The target is a phage head closure protein from Lactobacillaceae, or possibly one domain of it, with the sequence: MAKSKAQTTNSLKYSGELLELISGTDSDDRPVKKWKLKRKLWFEELGVTAQDKYLSKQAKTDVVYKIGIRLDKSITEKASHIKIDGVTYLITRIYTDRPNNRMELSLNYVD

The starting design is a helical minibinder of 79 residues: SPISKYMWVLDEMEDDLPESMKEDFFEMMDLILKYQAGRATRRERRRIRRYARMMAREMERQGKRRYARVAREVARIVQ

Predicted structure:
Amino acid sequence: MAKSKAQTTNSLKYSGELLELISGTDSDDRPVKKWKLKRKLWFEELGVTAQDKYLSKQAKTDVVYKIGIRLDKSITEKASHIKIDGVTYLITRIYTDRPNNRMELSLNYVD
Amino acid sequence: SPISKYMWVLDEMEDDLPESMKEDFFEMMDLILKYQAGRATRRERRRIRRYARMMAREMERQGKRRYARVAREVARIVQ
């Protein structure tokens, strides 16, 4: 059962880092892909609901954290990670609320 | 905290800041969080105020009165 509830009152109270996947080379000129800090972001914590868990299980994944940020069209599930308090999360689902200039990110641990 | 209600507005203001101010904006936001946790030094509080006033003047120049008012209020609150 999810421990979090939907945030009802608070603003952006937390900070994190948006990482982006970039192509590069290592010190031996071998091609690698790596996660690089793109920018800082501020977020509100949202509750992970039973519906969120259900949808995640149907997609054969999980959700452990859900955050709200201002809309950023550059964020994608495949090329973006979120780092919070030293822990890196992958994005399993993105919901956009264009009229309010917001988006919600469903996050799971990177393994 | 008295700044909490302004945080979304400050975040939205970033989109209208010139590129040259965005690094300062990110530092201001980090310092505000530090201030809310009670860990900002006197020098850091002064930096928040200076950044906020600079951004308020820019928003005023652009005619963005809501953002300018919020930034000035942040500068007034941070002691």
């Amino acid at each position: 059962m999810a421990k979090s509830k939907a945030q009802t009152t608070n603003s952006l109270k937390y900070s994190g880092e948006l990482l982006e996947l970039i192509s590069g080379t290592d010190s031996d000129d071998r091609p690698v892909k790596k996660w690089k800090l793109k920018r800082k972001l501020w977020f509100e914590e949202l509750g992970v609901t039973a519906q969120d868990k259900y949808l995640s299980k149907q997609a054969k994944t999980d959700v452990v954290y859900k955050i709200g940020i201002r809309l950023d069209k550059s964020i994608t599930e495949k090329a973006s990670h979120i780092k919070i308090d030293g822990v890196t999360y992958l994005i399993t689902r993105i919901y956009t609320d264009r009229p309010n200039n917001r988006m919600e990110l469903s996050l799971n641990y990177v393994d | 905290s008295p700044i909490s209600k302004y945080m979304w507005v400050l975040d939205e203001m970033e989109d209208d800041l010139p590129e040259s101010m965005k690094e300062d904006f990110f530092e201001m936001m980090d310092l505000i969080l530090k201030y809310q946790a009670g860990r900002a030094t006197r020098r850091e509080r002064r930096r928040i105020r200076r950044y906020a006033r600079m951004m308020a003047r820019e928003m005023e120049r652009q005619g963005k009165r809501r953002y300018a008012r919020v930034a000035r209020e942040v500068a007034r609150i941070v002691q």

The site on the target combines strand residues (Lys13 to Ser15, Arg39, Lys40, Trp42, Glu44, Gly68 to Arg70, Asn101 and Arg102) with a loop running from Asn10 to Leu12. It is rich in positive charge but also offers nonpolar surface. At the start, the binder's first helix lies against the target's Leu12 and Arg70, and its second against Trp42 and Lys40. All structures and outcomes described here are computed, and no affinity has been measured. Each design is built on the current lead, the best design so far, and compared with it.

The first design puts alanine in place of the binder's Asp11 and glutamine in place of its Glu14, and is predicted to bind more weakly. Both original side chains form salt bridges with the target's Arg70, and Asp11 also rests against Leu12. Losing both charges may loosen the hold on the arginine, but the variant cannot be placed reliably, and the two effects cannot be separated. Neither mutation is kept.

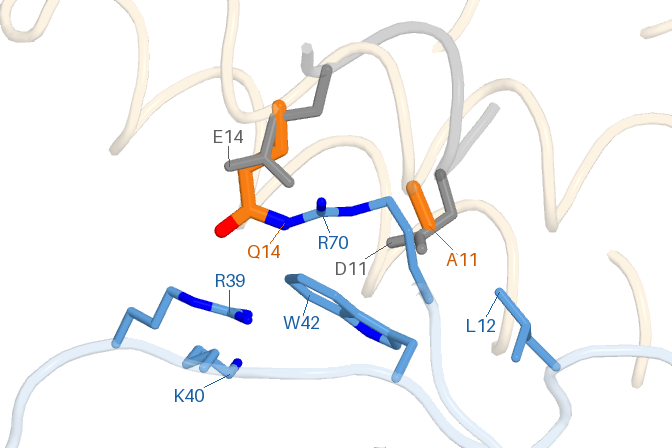
Mutations at binder Asp11 and Glu14 near target Arg39, Trp42 and Arg70, with old side chains gray, new ones orange and target residues blue. Throughout, dashed lines are the polar contacts of just the one model drawn; the discussion ignores those that don't recur across predictions.

With lysine in place of the binder's Leu33, predicted affinity is lower. The leucine packs against the target's Trp42, whereas the lysine variant settles into no dependable arrangement. A charged side chain is probably a poor substitute for a compact hydrophobic one here, and the starting design remains the current lead.

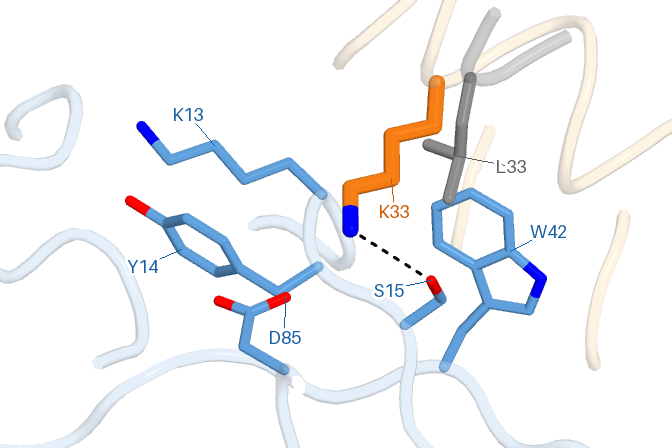
Lysine in place of binder Leu33, with target Lys13, Tyr14, Ser15 and Trp42.

Glycine in place of Ser4, together with tyrosine in place of Phe26, comes out ahead in the prediction. In the binder's first helix, a backbone hydrogen bond to the target's Ser11 gives way to glancing contact with Asn10 and Ser11. In the second, tyrosine retains the phenylalanine's packing on the target's Trp42 and also lies against Lys40. That broader contact could explain the gain, although neither mutation is tested alone. Both are carried forward.

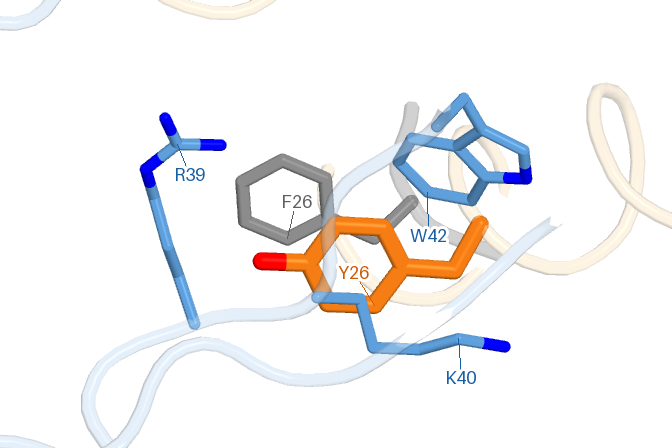
Tyrosine in place of binder Phe26, with target Arg39, Lys40 and Trp42.

Phenylalanine in place of the binder's Leu33 is expected to hurt. In the current lead, leucine fits against the target's Lys13, Tyr14 and Trp42. The ring keeps Lys13 and Trp42 but exchanges Tyr14 for Leu12, and the binder's Asp30 loses a hydrogen bond to Trp42. Taken with the lysine result, this suggests that shape matters here as well as hydrophobicity. Leucine stays.

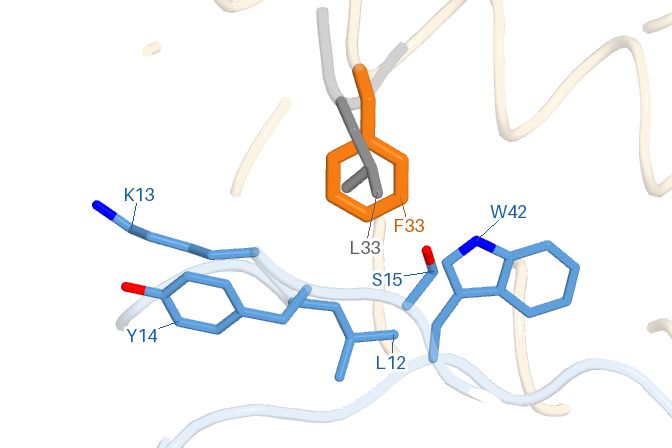
Phenylalanine in place of binder Leu33, with target Leu12 to Ser15 and Trp42.

Aspartate in place of the binder's Glu12 leaves predicted affinity about the same. Glutamate lies along the target's Arg70 and hydrogen bonds to Asn101, while the shorter acid forms a salt bridge with Arg102 instead. One polar interaction seems to replace another of similar worth, and the current lead is unchanged.

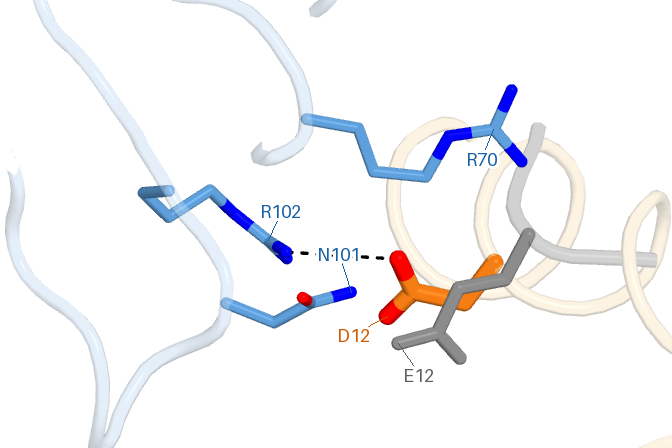
Aspartate in place of binder Glu12, with target Arg70, Asn101 and Arg102.

A design with tyrosine in place of the binder's Trp8 is predicted to bind more tightly. Either ring packs among the target's Leu12, Glu44, Ile69, Arg70 and Arg102, but tyrosine adds a hydrogen bond to Glu44. Elsewhere, the binder's Gln36 gains a hydrogen bond to the backbone of target Leu12. The phenol appears to suit a pocket that has both nonpolar walls and a carboxylate to accept its hydroxyl. This design becomes the current lead.

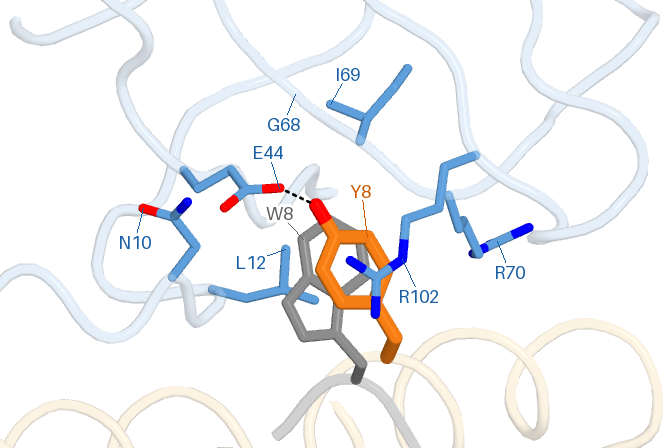
Tyrosine in place of binder Trp8, with target Leu12, Glu44, Ile69, Arg70 and Arg102.

Aspartate in place of the binder's Tyr26 is computed to be strongly unfavorable. Tyrosine covers the target's Lys40 and Trp42, and without it the model finds no convincing way to seat the binder. Lost packing or an added charge beside an already acidic face could be responsible in this particular sequence, but there are no new contacts from which to judge. The mutation is set aside.

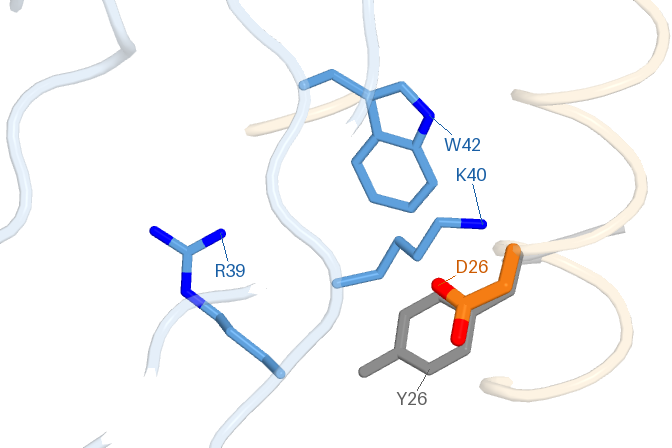
Aspartate in place of binder Tyr26, overlaid on the earlier design's pose, with target Arg39, Lys40 and Trp42.

Alanine in place of the binder's Asp11, now on its own, is expected to help. Aspartate touches the target's Leu12 and holds Arg70 through a salt bridge and a backbone hydrogen bond, whereas alanine simply packs on Arg70. The contacts alone do not explain the gain. Possibly a carboxylate is costly to bury here, and the binder's Glu14 and Asp15 already satisfy the arginine. Alanine, which also favors helix formation, joins the current lead.

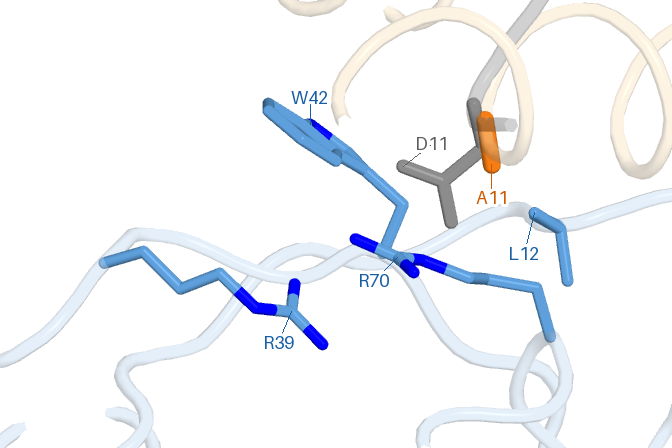
Alanine in place of binder Asp11, with target Leu12, Arg39, Trp42 and Arg70.

Predicted affinity is essentially unchanged with alanine in place of the binder's Glu12. The hydrogen bond to the target's Asn101 disappears, and alanine only grazes that residue and Arg70. Meanwhile, the binder's Tyr8 gains contact with target Gly68, and its Phe25 loses contact with Trp42. Since aspartate is also tolerated, position 12 seems to contribute little. Glutamate is retained.

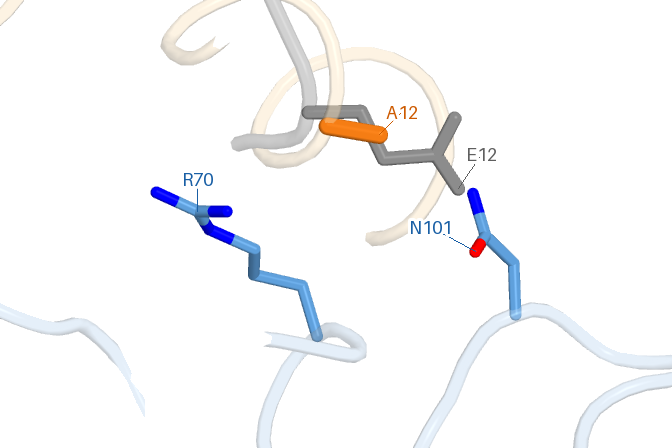
Alanine in place of binder Glu12, with target Arg70 and Asn101.

Tyrosine in place of the binder's Asp15, combined with arginine in place of its Gln36, comes out far behind in the prediction. At position 15, a salt bridge with the target's Arg70 becomes a packing contact. At position 36, hydrogen bonds to the target's Ser11 and the Leu12 backbone give way to bonds with the backbone of Thr9, Ser11 and Leu12. The binder's Gly4 and Tyr8 also pick up contacts with Ser11. These additions evidently fail to compensate, perhaps for the missing salt bridge or for bringing positive charge to a basic surface. The cause cannot be assigned to one mutation, and both are dropped.

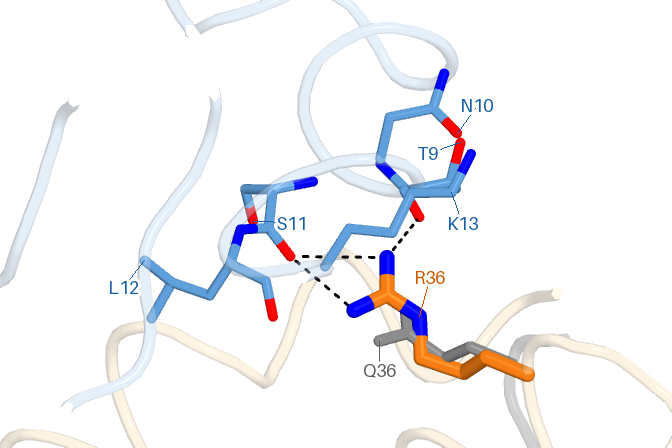
Arginine in place of binder Gln36, with target Thr9 to Lys13.

Glutamate in place of the binder's Ala11 lowers predicted affinity sharply. Alanine sits against the target's Arg70, while the glutamate variant has no well-defined position on the target. With alanine also preferred over aspartate, the likely lesson is that this spot suits a small neutral side chain despite the nearby positive charge. Alanine stays.

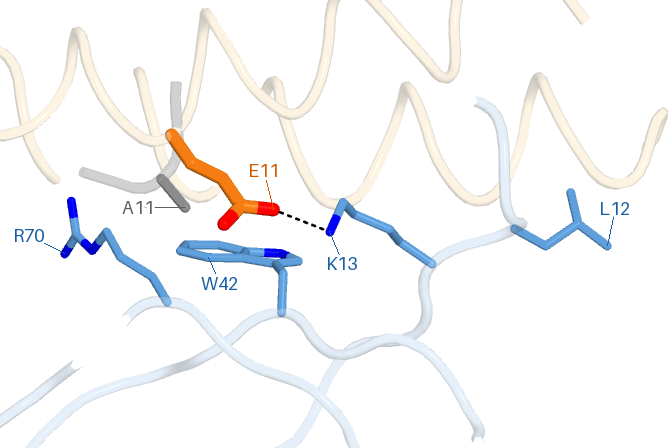
Glutamate in place of binder Ala11, with target Leu12, Lys13, Trp42 and Arg70.

Proline in place of the binder's Phe25 is expected to hurt badly. The phenylalanine packs on the target's Trp42, and the variant yields no trustworthy complex. Proline removes the aromatic ring and cannot donate the backbone hydrogen bond that a helix needs, so it may distort the second helix as well. The current lead stands.

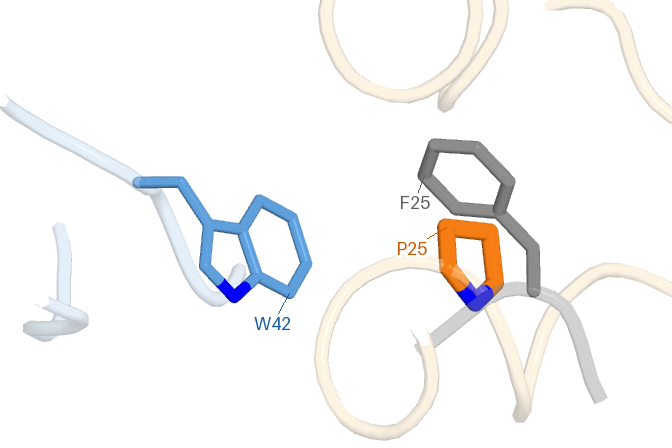
Proline in place of binder Phe25, overlaid on the earlier design's pose, with target Trp42.

Restoring tryptophan in place of the binder's Tyr8 gives a design predicted to bind more weakly. The indole fills the same pocket, touches the target's Gly68 and hydrogen bonds to the backbone of Asn10. However, the hydrogen bond to Glu44 is lost, and the binder's Leu33 no longer meets target Ser15. The comparison now favors tyrosine in both directions, which supports a role for its bond to Glu44, and tyrosine is kept.

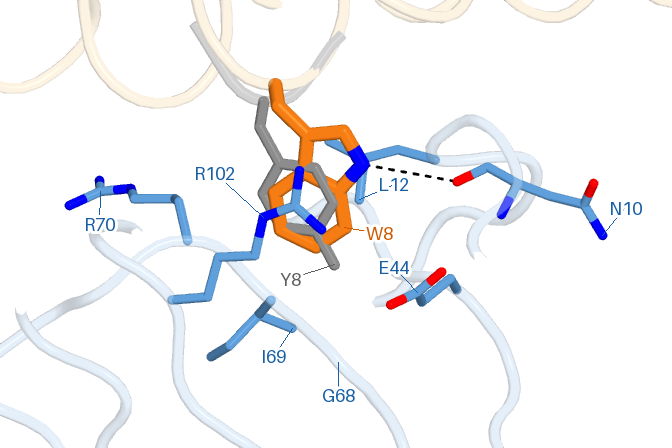
Tryptophan in place of binder Tyr8, with target Asn10, Leu12, Glu44, Gly68 to Arg70 and Arg102.

Glutamate in place of the binder's Tyr8, along with glutamine in place of its Glu14, is computed to be highly unfavorable. The design gives up the ring in the pocket and the salt bridges from Glu14 to the target's Arg39 and Arg70, and how it would dock is uncertain. Exchanging an aromatic group for an acid beside the target's Glu44 is a plausible cause, though the pairing prevents a firm attribution. Neither mutation is adopted.

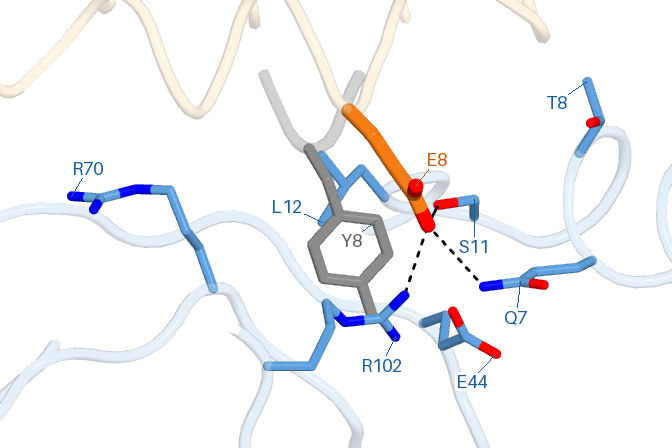
Glutamate in place of binder Tyr8, with target Leu12, Glu44, Arg70 and Arg102.

Aspartate in place of the binder's Tyr26, tried again on the current lead, raises predicted affinity and is carried forward. Like tyrosine, it packs on the target's Lys40 and Trp42, so the contacts do not account for the reversal. The only sequence difference from the earlier attempt is alanine in place of the binder's Asp11. An acid near Lys40 may become useful once another has been removed, although the contrast could also reflect uncertainty in the modelling.

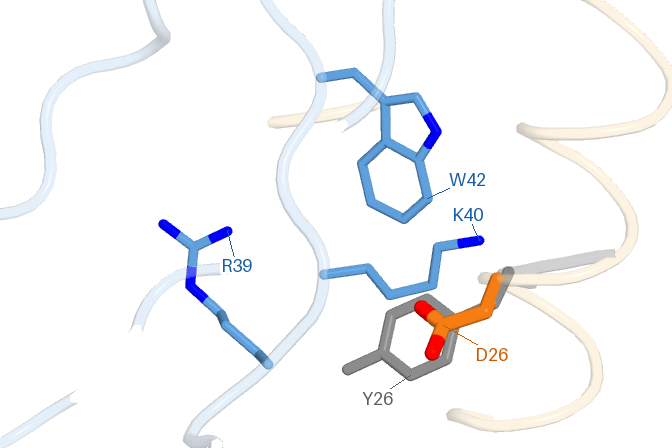
Aspartate in place of binder Tyr26, with target Arg39, Lys40 and Trp42.

With phenylalanine in place of the binder's Tyr8 and glycine in place of its Asp15, predicted affinity is much lower. Phenylalanine occupies the pocket but lacks the hydroxyl with which tyrosine bonds to the target's Glu44 and the Gly68 backbone. Glycine, which tends to destabilize helices, only brushes Arg70 where aspartate makes a salt bridge. The binder's Ala11 gains a backbone hydrogen bond to Arg70, but its Asp30 and Gln36 lose their bonds to target Trp42 and Ser11, respectively. Either mutation could account for the decline, and neither is kept.

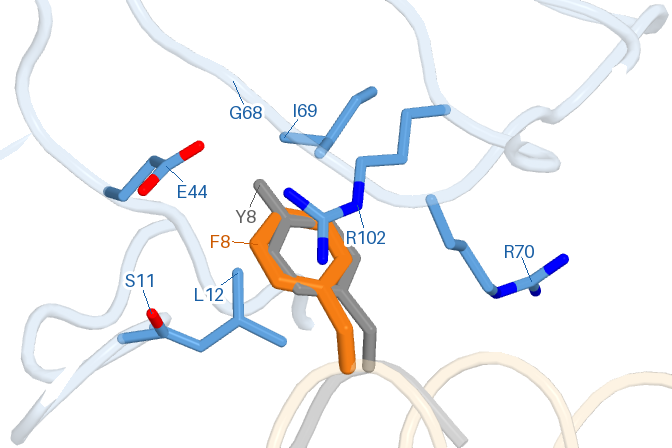
Phenylalanine in place of binder Tyr8, with target Leu12, Glu44, Gly68 to Arg70 and Arg102.

Glutamine in place of the binder's Glu14, paired with leucine in place of its Met55, is computed to be favorable, and both enter the current lead. Salt bridges to the target's Arg39 and Arg70 become hydrogen bonds, and the glutamine also packs on Arg39 and Trp42 and bonds to the backbone of Lys40. An amide can both donate and accept hydrogen bonds, which may suit this junction. Position 55, in the third helix, has no lasting contact with the target before or after, though leucine could affect the fold. Credit remains shared, especially as Gln14 also appears in earlier designs that fall behind in the prediction.

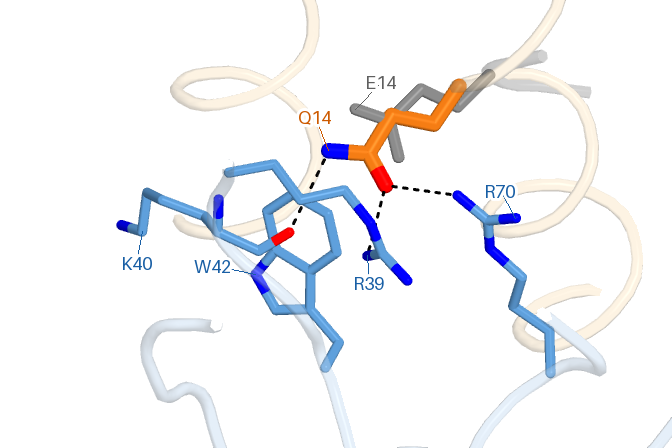
Glutamine in place of binder Glu14, with target Arg39, Lys40, Trp42 and Arg70.

This is the best design overall. It differs from the start by Gly4, Tyr8, Ala11, Gln14, Asp26 and Leu55, has a confidently modelled interface, and is predicted to bind far more tightly. Its sequence is: SPIGKYMYVLAEMQDDLPESMKEDFDEMMDLILKYQAGRATRRERRRIRRYARMLAREMERQGKRRYARVAREVARIVQ

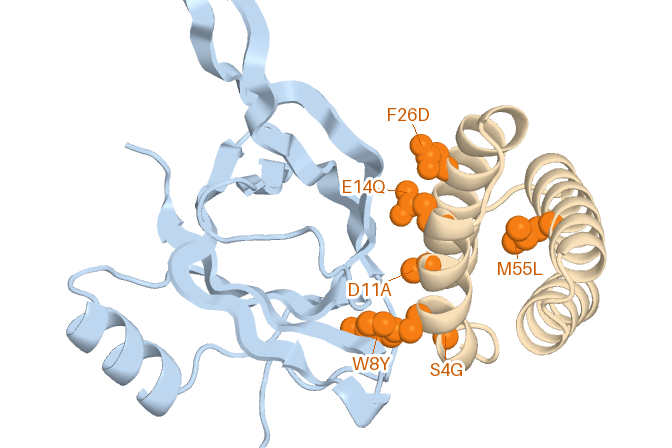
The final complex, with the target pale blue, the binder pale orange and side chains that differ from the start as orange spheres.

The predictions favor a binder that engages the target's Arg70 region with one helix and Trp42 with another. On the first helix, position 8 is best served by tyrosine, which fills the pocket between the target's Leu12 and Arg70 and hydrogen bonds to Glu44 and Gly68. Position 11 calls for a small neutral residue such as alanine. Glutamine fits at 14 in the final context, and Asp15 appears worth keeping for its salt bridge to Arg70, although neither is tested alone. Position 12 is permissive.

On the second helix, the favored design surrounds the target's Trp42 with hydrophobic Phe25, Met29 and Leu33. The binder's Asp30 pairs with target Lys40, and its Gln36 bonds to the loop at Ser11 and Leu12. Aspartate at 26 is favored only once position 11 is alanine. The predictions argue against acids at 11, tryptophan at 8, proline at 25, and lysine or phenylalanine at 33. Although the site is basic, they reward well-placed hydrogen bonds and snug packing more consistently than added negative charge.